Biochemist: A loop lysine set between two tyrosines stands out at this site on the target, an SH3b domain-containing protein from Streptomyces. The binder is a nanobody, and numbering runs sequentially along each chain, with no antibody scheme.

The target is: MRTPARLVALTSAALLTTGGATLAVAPTASAVSMPSKCQYAWNTPHYAKTTAVVNLRTGPSTSYSSKGNLSKRTRFTHYCIAYPHGKNWAWGKVTSGPNKGKRGWVYYKYLTL

The starting nanobody is: QVQLQESGGGLVQPGGSLRLSCAASGFTIGDNFMYWVRQAPEKGLEWVSTIMRGINISYYKESVKGRFTVSRDNAKNTLYLQMNSLKPEDAAQYYCATDREDDPEGESLYRGQGTQVTVSS

This is the structural model for those sequences.
């Protein structure tokens, strides 16, 4: 049975000062569309590296297809996590190596803090 | 050698409270994701809660949210589960767990022997 994931959105208000007056800038949704499976979104991007060879998957579990393997020390910027059975998967973008530019899910244990 | 030992289970009435403990050795609890999972008779393992490594953020299965609190004491290398407002459906063998280092996607866990929680009127 499919369990629909709720979009978990974190919003924060930002203040932008222009011309000696303070303008409140409304929180902007990430220009990167976050997957509906996100359960906890970061306020700001998290910059990490892989600590092992890992799959970059299409979803937050091993039941989803792999888009390829990321070598140890691959840079990965992540924006949210999901924990469908308590196991944390981070969603983000690969920023180094042969898979640079690809988006997907990585098992969070193997990302640096 | 990774070892986990749960304790603190017992028999309580509905609405009662228990505090489970999990003493860890062979690794540092604060550097690892830690989980509580449970198993009722003839059922699979069910995730209960997670506490993240390195930061004090915790997640709960919806049915226990607001009743259970996971915490750790890094000085004692011990994980806790405070269980309040216990219900008959919470009766299970409770295990603390962490990811195995030789399983890159966490399909198996190190876990202890568990501690039994029984809830009866």
């Amino acid at each position: 049975m499919r369990t629909p994931a709720r979009l978990v959105a974190l919003t924060s208000a930002a203040l932008l000062t222009t011309g000696g007056a303070t303008l409140a800038v409304a929180p902007t949704a990430s220009a990167v569309s976050m997957p509906s499976k996100c359960q906890y979104a970061w306020n700001t991007p998290h910059y990490a590296k892989t600590t092992a060879v890992v799959n970059l998957r299409t979803g937050p579990s091993t039941s989803y297809s792999s888009k390829g393997n990321l070598s140890k020390r691959t840079r990965f910027t992540h924006y949210c996590i999901a924990y469908p059975h308590g196991k944390n998967w981070a969603w983000g973008k690969v920023t180094s190596g042969p898979n640079k530019g690809k988006r997907g899910w990585v098992y969070y244990k193997y990302l640096t803090l | 050698q990774v070892q986990l030992q749960e304790s603190g289970g017992g028999l309580v009435q509905p609405g009662g409270s228990l505090r489970l403990s999990c003493a860890a050795s062979g690794f540092t609890i604060g550097d690892n994701f830690m989980y509580w999972v449970r198993q009722a008779p003839e059922k699979g393992l069910e995730w209960v809660s997670t506490i993240m490594r390195g930061i004090n953020i915790s997640y709960y299965k919806e049915s226990v949210k607001g009743r259970f609190t996971v915490s750790r004491d890094n000085a004692k290398n011990t994980l806790y589960l405070q269980m309040n407002s216990l219900k008959p459906e919470d009766a299970a063998q409770y295990y603390c767990a962490t990811d195995r280092e030789d399983d890159p996607e966490g399909e198996s866990l190190y876990r202890g022997q568990g501690t039994q929680v029984t809830v009866s009127s």

How do they meet?

Structural biologist: Every structure and outcome here is a model's prediction, plausible but never measured. The binder's CDR2 lies against target Y40, I81 and Y83 and the stretch around that lysine, K109. CDR1 and framework W47 meet the target loop around G86, while CDR3 reaches target R57, T62 and Y107. Each candidate makes a swap in the parent, the best design so far.

Biochemist: Binder R53 hydrogen-bonds to the backbone of target Y108, K109 and L111 and rests against K109 and L113. What does R53→S do?

Structural biologist: Computed binding goes down. The model cannot place this candidate reliably, so its contacts are unknown, but serine is probably too short to reach that backbone.

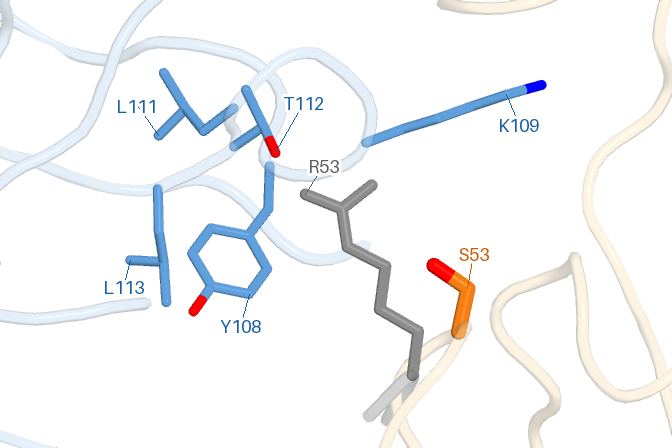
R53→S, with the old side chain gray, the new one orange, and target residues including K109, L111 and L113 blue. Only one of the repeated predictions is pictured each time, with dashes for its possible hydrogen bonds; the text follows the consensus of the predictions, so the two can differ.

Biochemist: Binder D99, in CDR3, hydrogen-bonds to target Y107 and touches K109. What about D99→N?

Structural biologist: The swap is computed to be unfavorable, and no dependable arrangement emerges. Asparagine keeps the size but drops the negative charge, which may matter beside a target lysine.

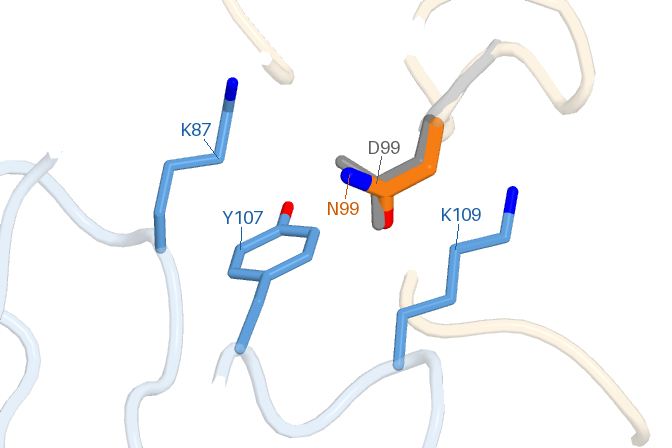
D99→N laid onto the parent's pose, near target K87, Y107 and K109.

Biochemist: Binder Y59, in CDR2, sits against target Y40, I81 and Y83. How does Y59→R fare?

Structural biologist: It is expected to be a weaker binder. Its placement is uncertain, though a flexible, charged side chain seems a poor match for this largely hydrophobic patch.

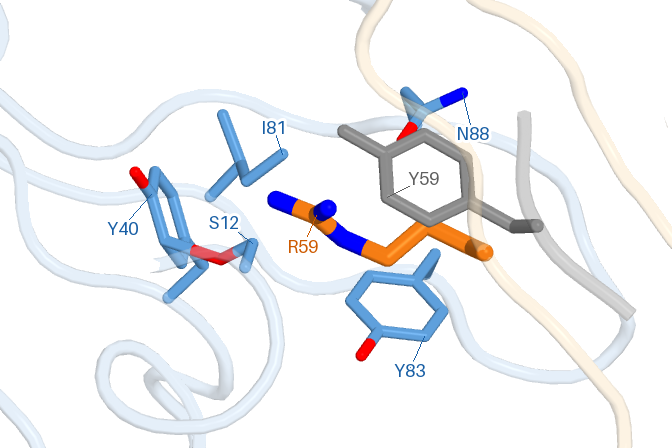
Y59→R beside target Y40, I81 and Y83.

Biochemist: And Y59→F, where the tyrosine meets that same patch?

Structural biologist: Computed binding goes up sharply, and this candidate becomes the parent. F59 keeps target Y40, I81 and Y83, while binder M52 gains contact with target W42. Phenylalanine lacks only the hydroxyl, so it may preserve the ring's fit without the cost of partly burying a polar group.

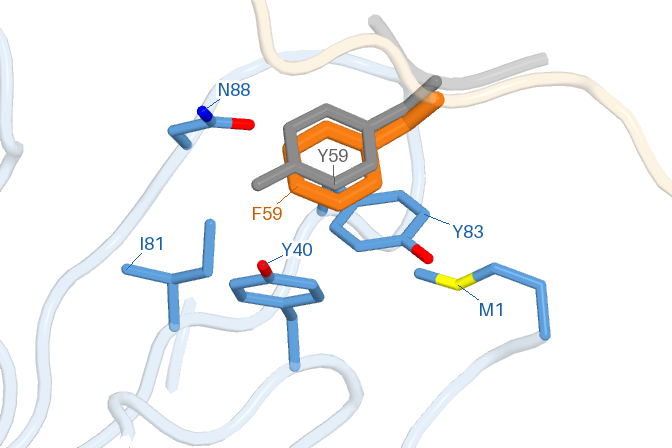
Y59→F among target Y40, I81, Y83 and N88.

Biochemist: Nearby, binder I57 touches target Y40. What happens with I57→F?

Structural biologist: That is computed to be unfavorable. F57 still meets Y40, and binder F59 picks up target N88, but binder M52 loses target W42 and I81. The bulkier ring may disturb its neighbors' packing.

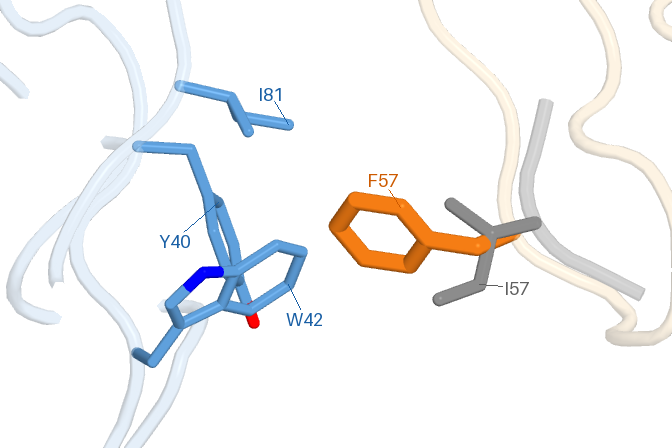
I57→F with target Y40, W42 and I81.

Biochemist: In this parent, binder R53 bonds to the backbone of target K109 and L111 and leans on K109 and L113. What of R53→L?

Structural biologist: Computed binding drops steeply. Leucine retains only target L113, and binder M52 loses target W42. A hydrocarbon side chain cannot donate hydrogen bonds, which likely accounts for much of the loss.

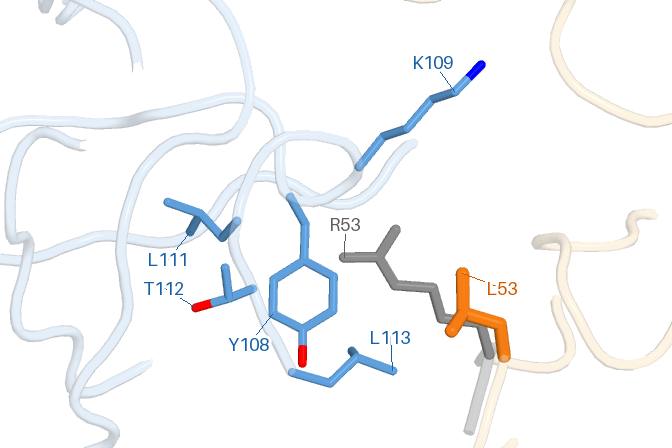
R53→L near target K109, L111 and L113.

Biochemist: Binder E107, in CDR3, touches and hydrogen-bonds to target T62. What follows from E107→R?

Structural biologist: The candidate is expected to bind more weakly. Arginine still touches T62, but loses the hydrogen bond and brings positive charge close to target R57, where repulsion is likely.

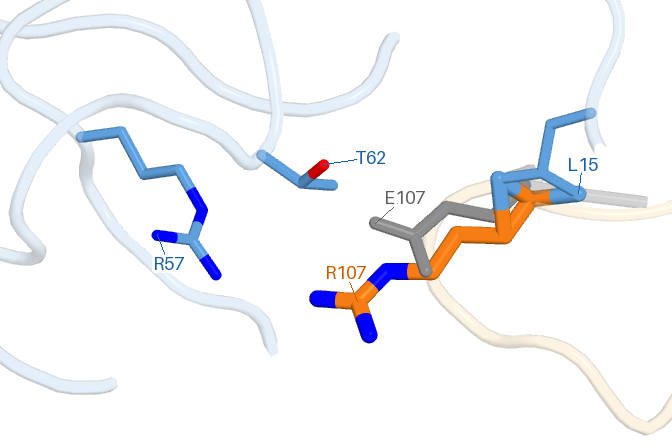
E107→R near target R57 and T62, with the parent laid onto the new pose.

Biochemist: Take binder R53 again, with its bonds to the target backbone at K109 and L111. How about R53→K?

Structural biologist: This swap is computed to be favorable, so the parent now carries Y59→F/R53→K. Lysine keeps those bonds and the contacts with target K109 and L113, and also lies against Y108. Binder I57 gains target W42, and the backbone of binder P104 hydrogen-bonds to target Y110. The smaller charged tip may fit more easily while still donating to backbone carbonyls.

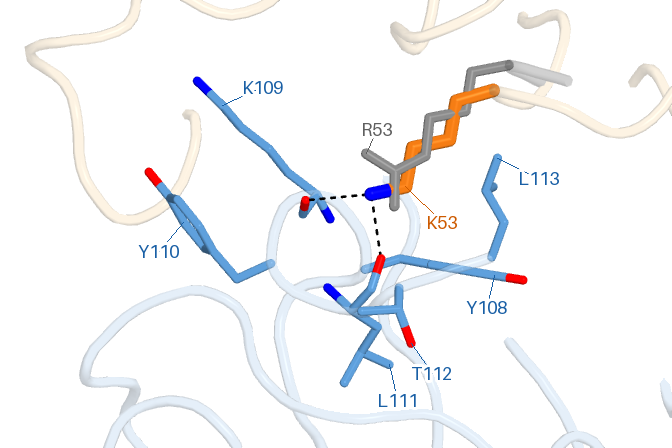
R53→K alongside target Y108, K109, L111 and L113.

Biochemist: Binder F59 rests on target Y40, I81 and Y83. What does F59→Y do in this setting?

Structural biologist: Computed binding goes down a long way. Tyrosine meets the same residues, although binder I57 loses target W42. The contacts hardly explain so large a change, but it fits the idea that the hydroxyl is costly here.

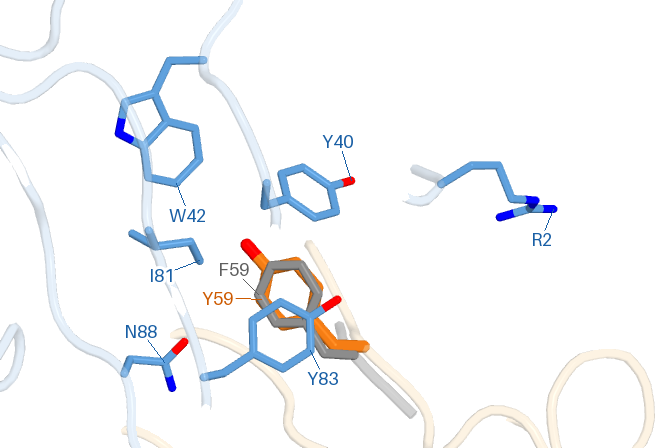
F59→Y with target Y40, W42, I81 and Y83.

Biochemist: Binder I57 now touches both Y40 and W42 on the target. How does I57→F fare in this parent?

Structural biologist: It is computed to be strongly unfavorable. F57 keeps only Y40, binder M52 loses target I81, and binder F59 loses target Y40. These side chains seem to pack as a cluster, with little room for another ring.

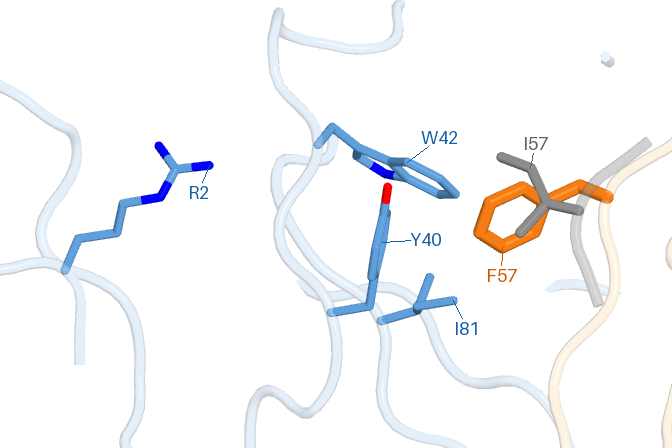
I57→F beside target Y40, W42 and I81.

Biochemist: Binder D99 now forms a salt bridge with target K87, besides its hydrogen bond to Y107 and contacts with Y107 and K109. What about D99→K?

Structural biologist: A much weaker binder is expected. There is no trustworthy pose to inspect, but the swap would put positive charge near target K87 and K109. Together with the asparagine result, that suggests this position needs its negative charge.

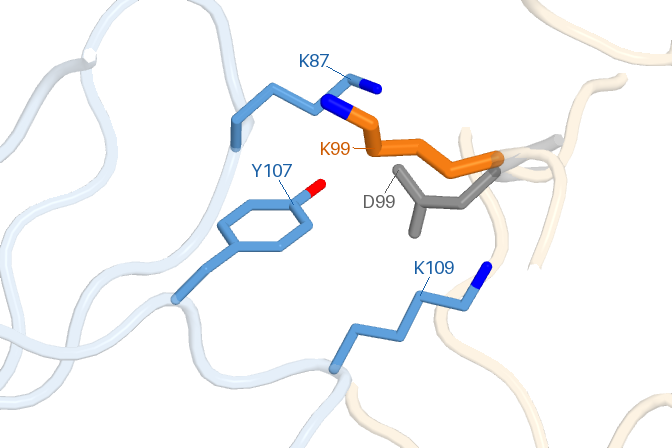
D99→K overlaid on the parent's pose, with target K87, Y107 and K109.

Biochemist: Binder K53 lies along target Y108, K109 and L113 and bonds to the backbone of K109 and L111. What does K53→H give?

Structural biologist: Computed binding falls sharply. Histidine touches only target L113, and binder L109 comes away from target K87. Histidine can donate hydrogen bonds, but it is shorter and usually neutral, so it probably lacks the reach or charge needed.

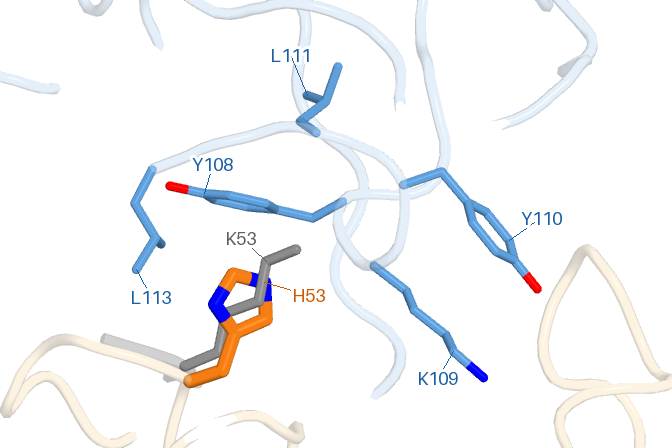
K53→H near target Y108, K109, L111 and L113.

Biochemist: The ring of binder F59 spans target Y40, I81 and Y83. And F59→V?

Structural biologist: That is computed to be highly unfavorable. Valine reaches only Y83. Binder M52 trades target W42 for N88, binder Y35 loses target K87, and binder K53 no longer rests against target K109. A small side chain probably underfills the patch, letting the wider interface shift.

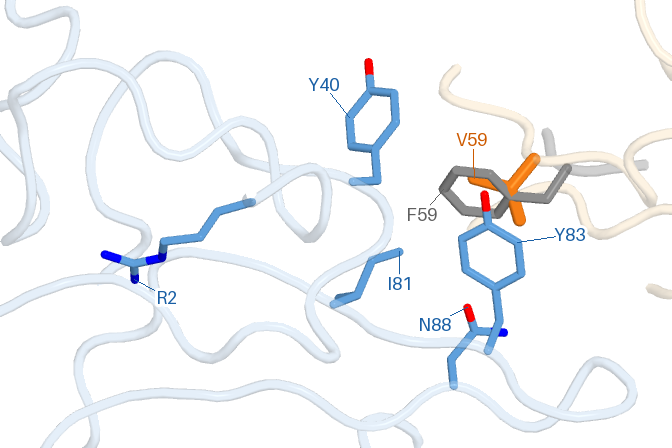
F59→V among target Y40, I81, Y83 and N88.

Biochemist: What about K53→F, replacing the binder lysine that bonds to the backbone of target K109 and L111?

Structural biologist: It is expected to be a far weaker binder. The ring keeps only target L113. Binder M52 and I57 both lose target W42, which binder I55 now touches. As with leucine, hydrophobic contact apparently cannot stand in for the hydrogen bonds.

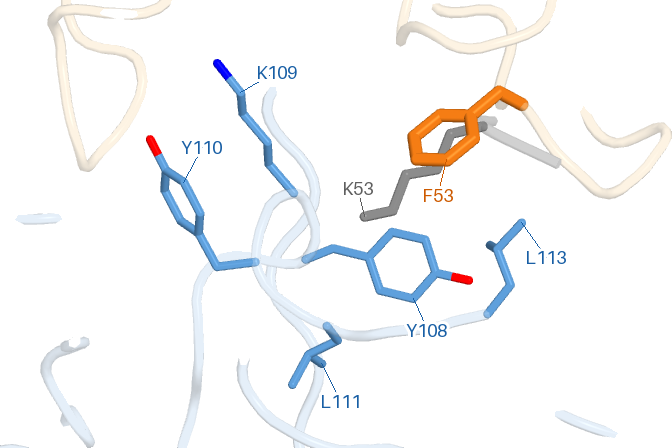
K53→F with target Y108, K109, L111 and L113.

Biochemist: Back at binder F59 and its target partners Y40, I81 and Y83, what does F59→L do?

Structural biologist: Computed binding goes down greatly. Leucine, like valine, holds only Y83, and binder Y35 again loses target K87. Being hydrophobic seems insufficient, and covering this patch likely takes a broad, flat ring.

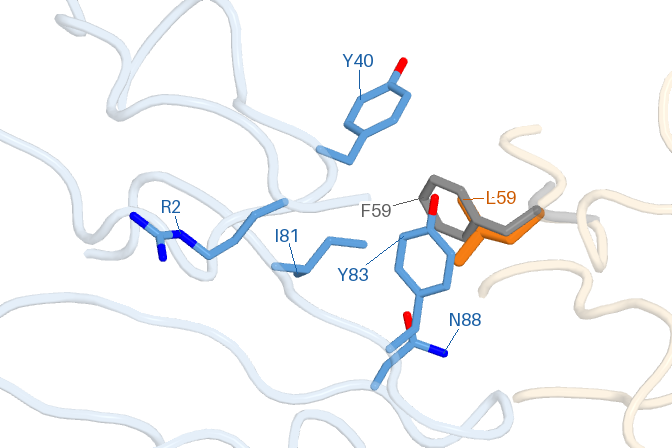
F59→L beside target Y40, I81 and Y83.

Biochemist: Binder Y35, in CDR1, lies against target G86 and K87. How does Y35→H turn out?

Structural biologist: The swap is computed to be very unfavorable. Histidine only grazes G86. Binder T50 loses its hydrogen bond to the G86 backbone, and target K87 loses both its salt bridge to binder D99 and its contact with binder L109. The larger tyrosine may hold this target loop where those partners can reach it.

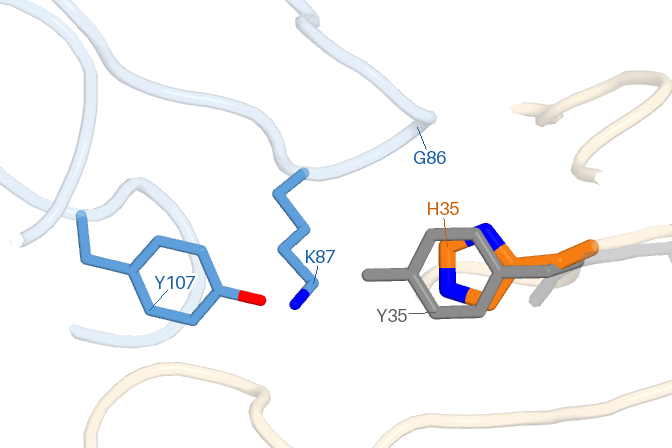
Y35→H near target G86, K87 and Y107.

Biochemist: Binder K53 offers its amino group to the target backbone at K109 and L111. What happens with K53→D?

Structural biologist: Computed binding drops heavily, and the model settles on no reliable placement. Aspartate is short and negative, so it presumably has nothing to offer backbone carbonyls and may repel them.

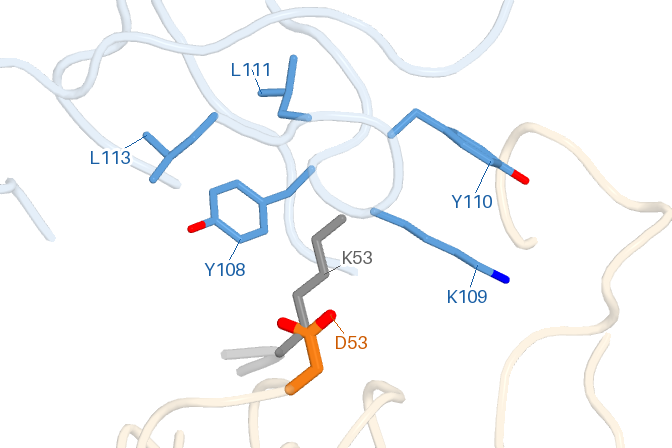
K53→D alongside target K109, L111 and L113.

Biochemist: Binder D103, in CDR3, just brushes target Y110. What about D103→L?

Structural biologist: Computed binding is essentially unchanged, and the parent keeps its aspartate. L103 makes a backbone hydrogen bond to Y110. Binder E105 gains packing against target N55, while binder I57 loses it with target W42 and binder E107 with target T62. The side chain at 103 probably contributes little, or these shifts offset each other.

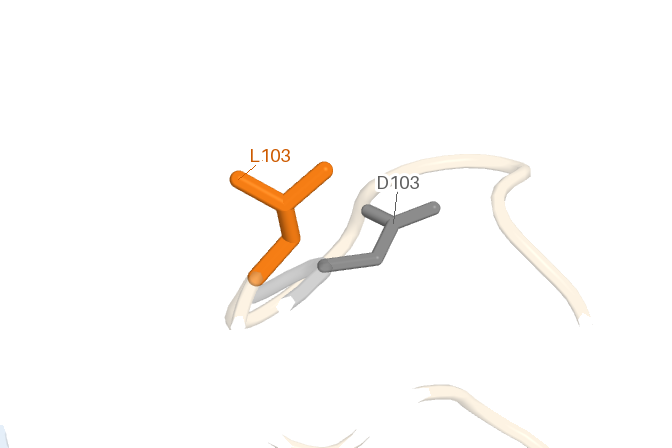
D103→L, with no target residue near enough to be drawn.

Biochemist: Binder E105, also in CDR3, forms a salt bridge with target R57, hydrogen-bonds to N55 and touches T62 and W89. What does E105→L do?

Structural biologist: A weaker binder is expected. Leucine keeps only target T62. This polar corner likely suits a carboxylate, which can both pair with the arginine and accept a hydrogen bond from the asparagine.

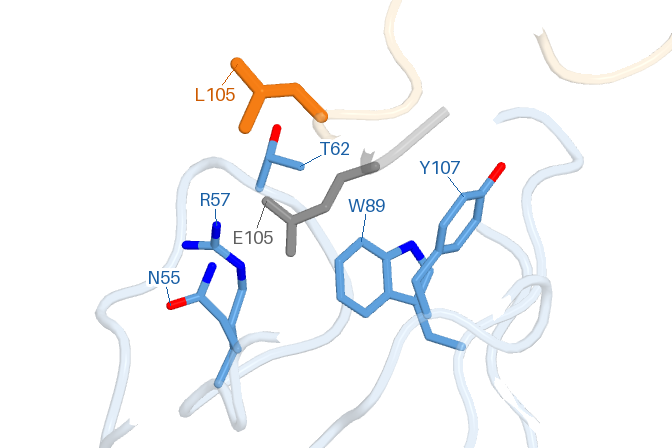
E105→L among target N55, R57, T62 and W89.

Biochemist: Which design comes out best overall?

Structural biologist: The one carrying Y59→F/R53→K. It is expected to be a much stronger binder than the starting nanobody, though confidence in its predicted interface is only moderate.

Its sequence is: QVQLQESGGGLVQPGGSLRLSCAASGFTIGDNFMYWVRQAPEKGLEWVSTIMKGINISFYKESVKGRFTVSRDNAKNTLYLQMNSLKPEDAAQYYCATDREDDPEGESLYRGQGTQVTVSS

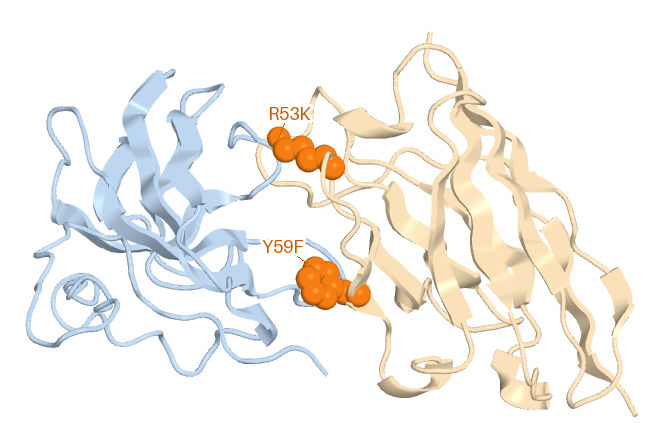
The whole final complex, with the target pale blue, the binder pale orange, and the side chains from Y59→F/R53→K as orange spheres.

Biochemist: So what does this target want from a binder?

Structural biologist: In CDR2, the predictions favor an aromatic ring without a hydroxyl at binder position 59, covering target Y40, I81 and Y83, with isoleucine beside it at 57. At binder position 53 they favor a long, positive hydrogen-bond donor that reaches the backbone of target K109 and L111, with lysine ahead of arginine.

Elsewhere they favor keeping binder Y35 against target G86 and K87, along with the acidic side chains in CDR3 that have partners: D99 for target K87 and Y107, E105 for target R57 and N55, and E107 for target T62. Binder position 103 looks more tolerant, though leucine is the only evidence.

On the binder, the predictions argue against short, acidic or purely hydrophobic residues at 53, an added ring at 57, and smaller or more polar residues at 59. They also disfavor histidine at 35, removing the negative charge at 99 or 105, and placing a positive charge at 99 or 107, close to the target's own lysines and arginine.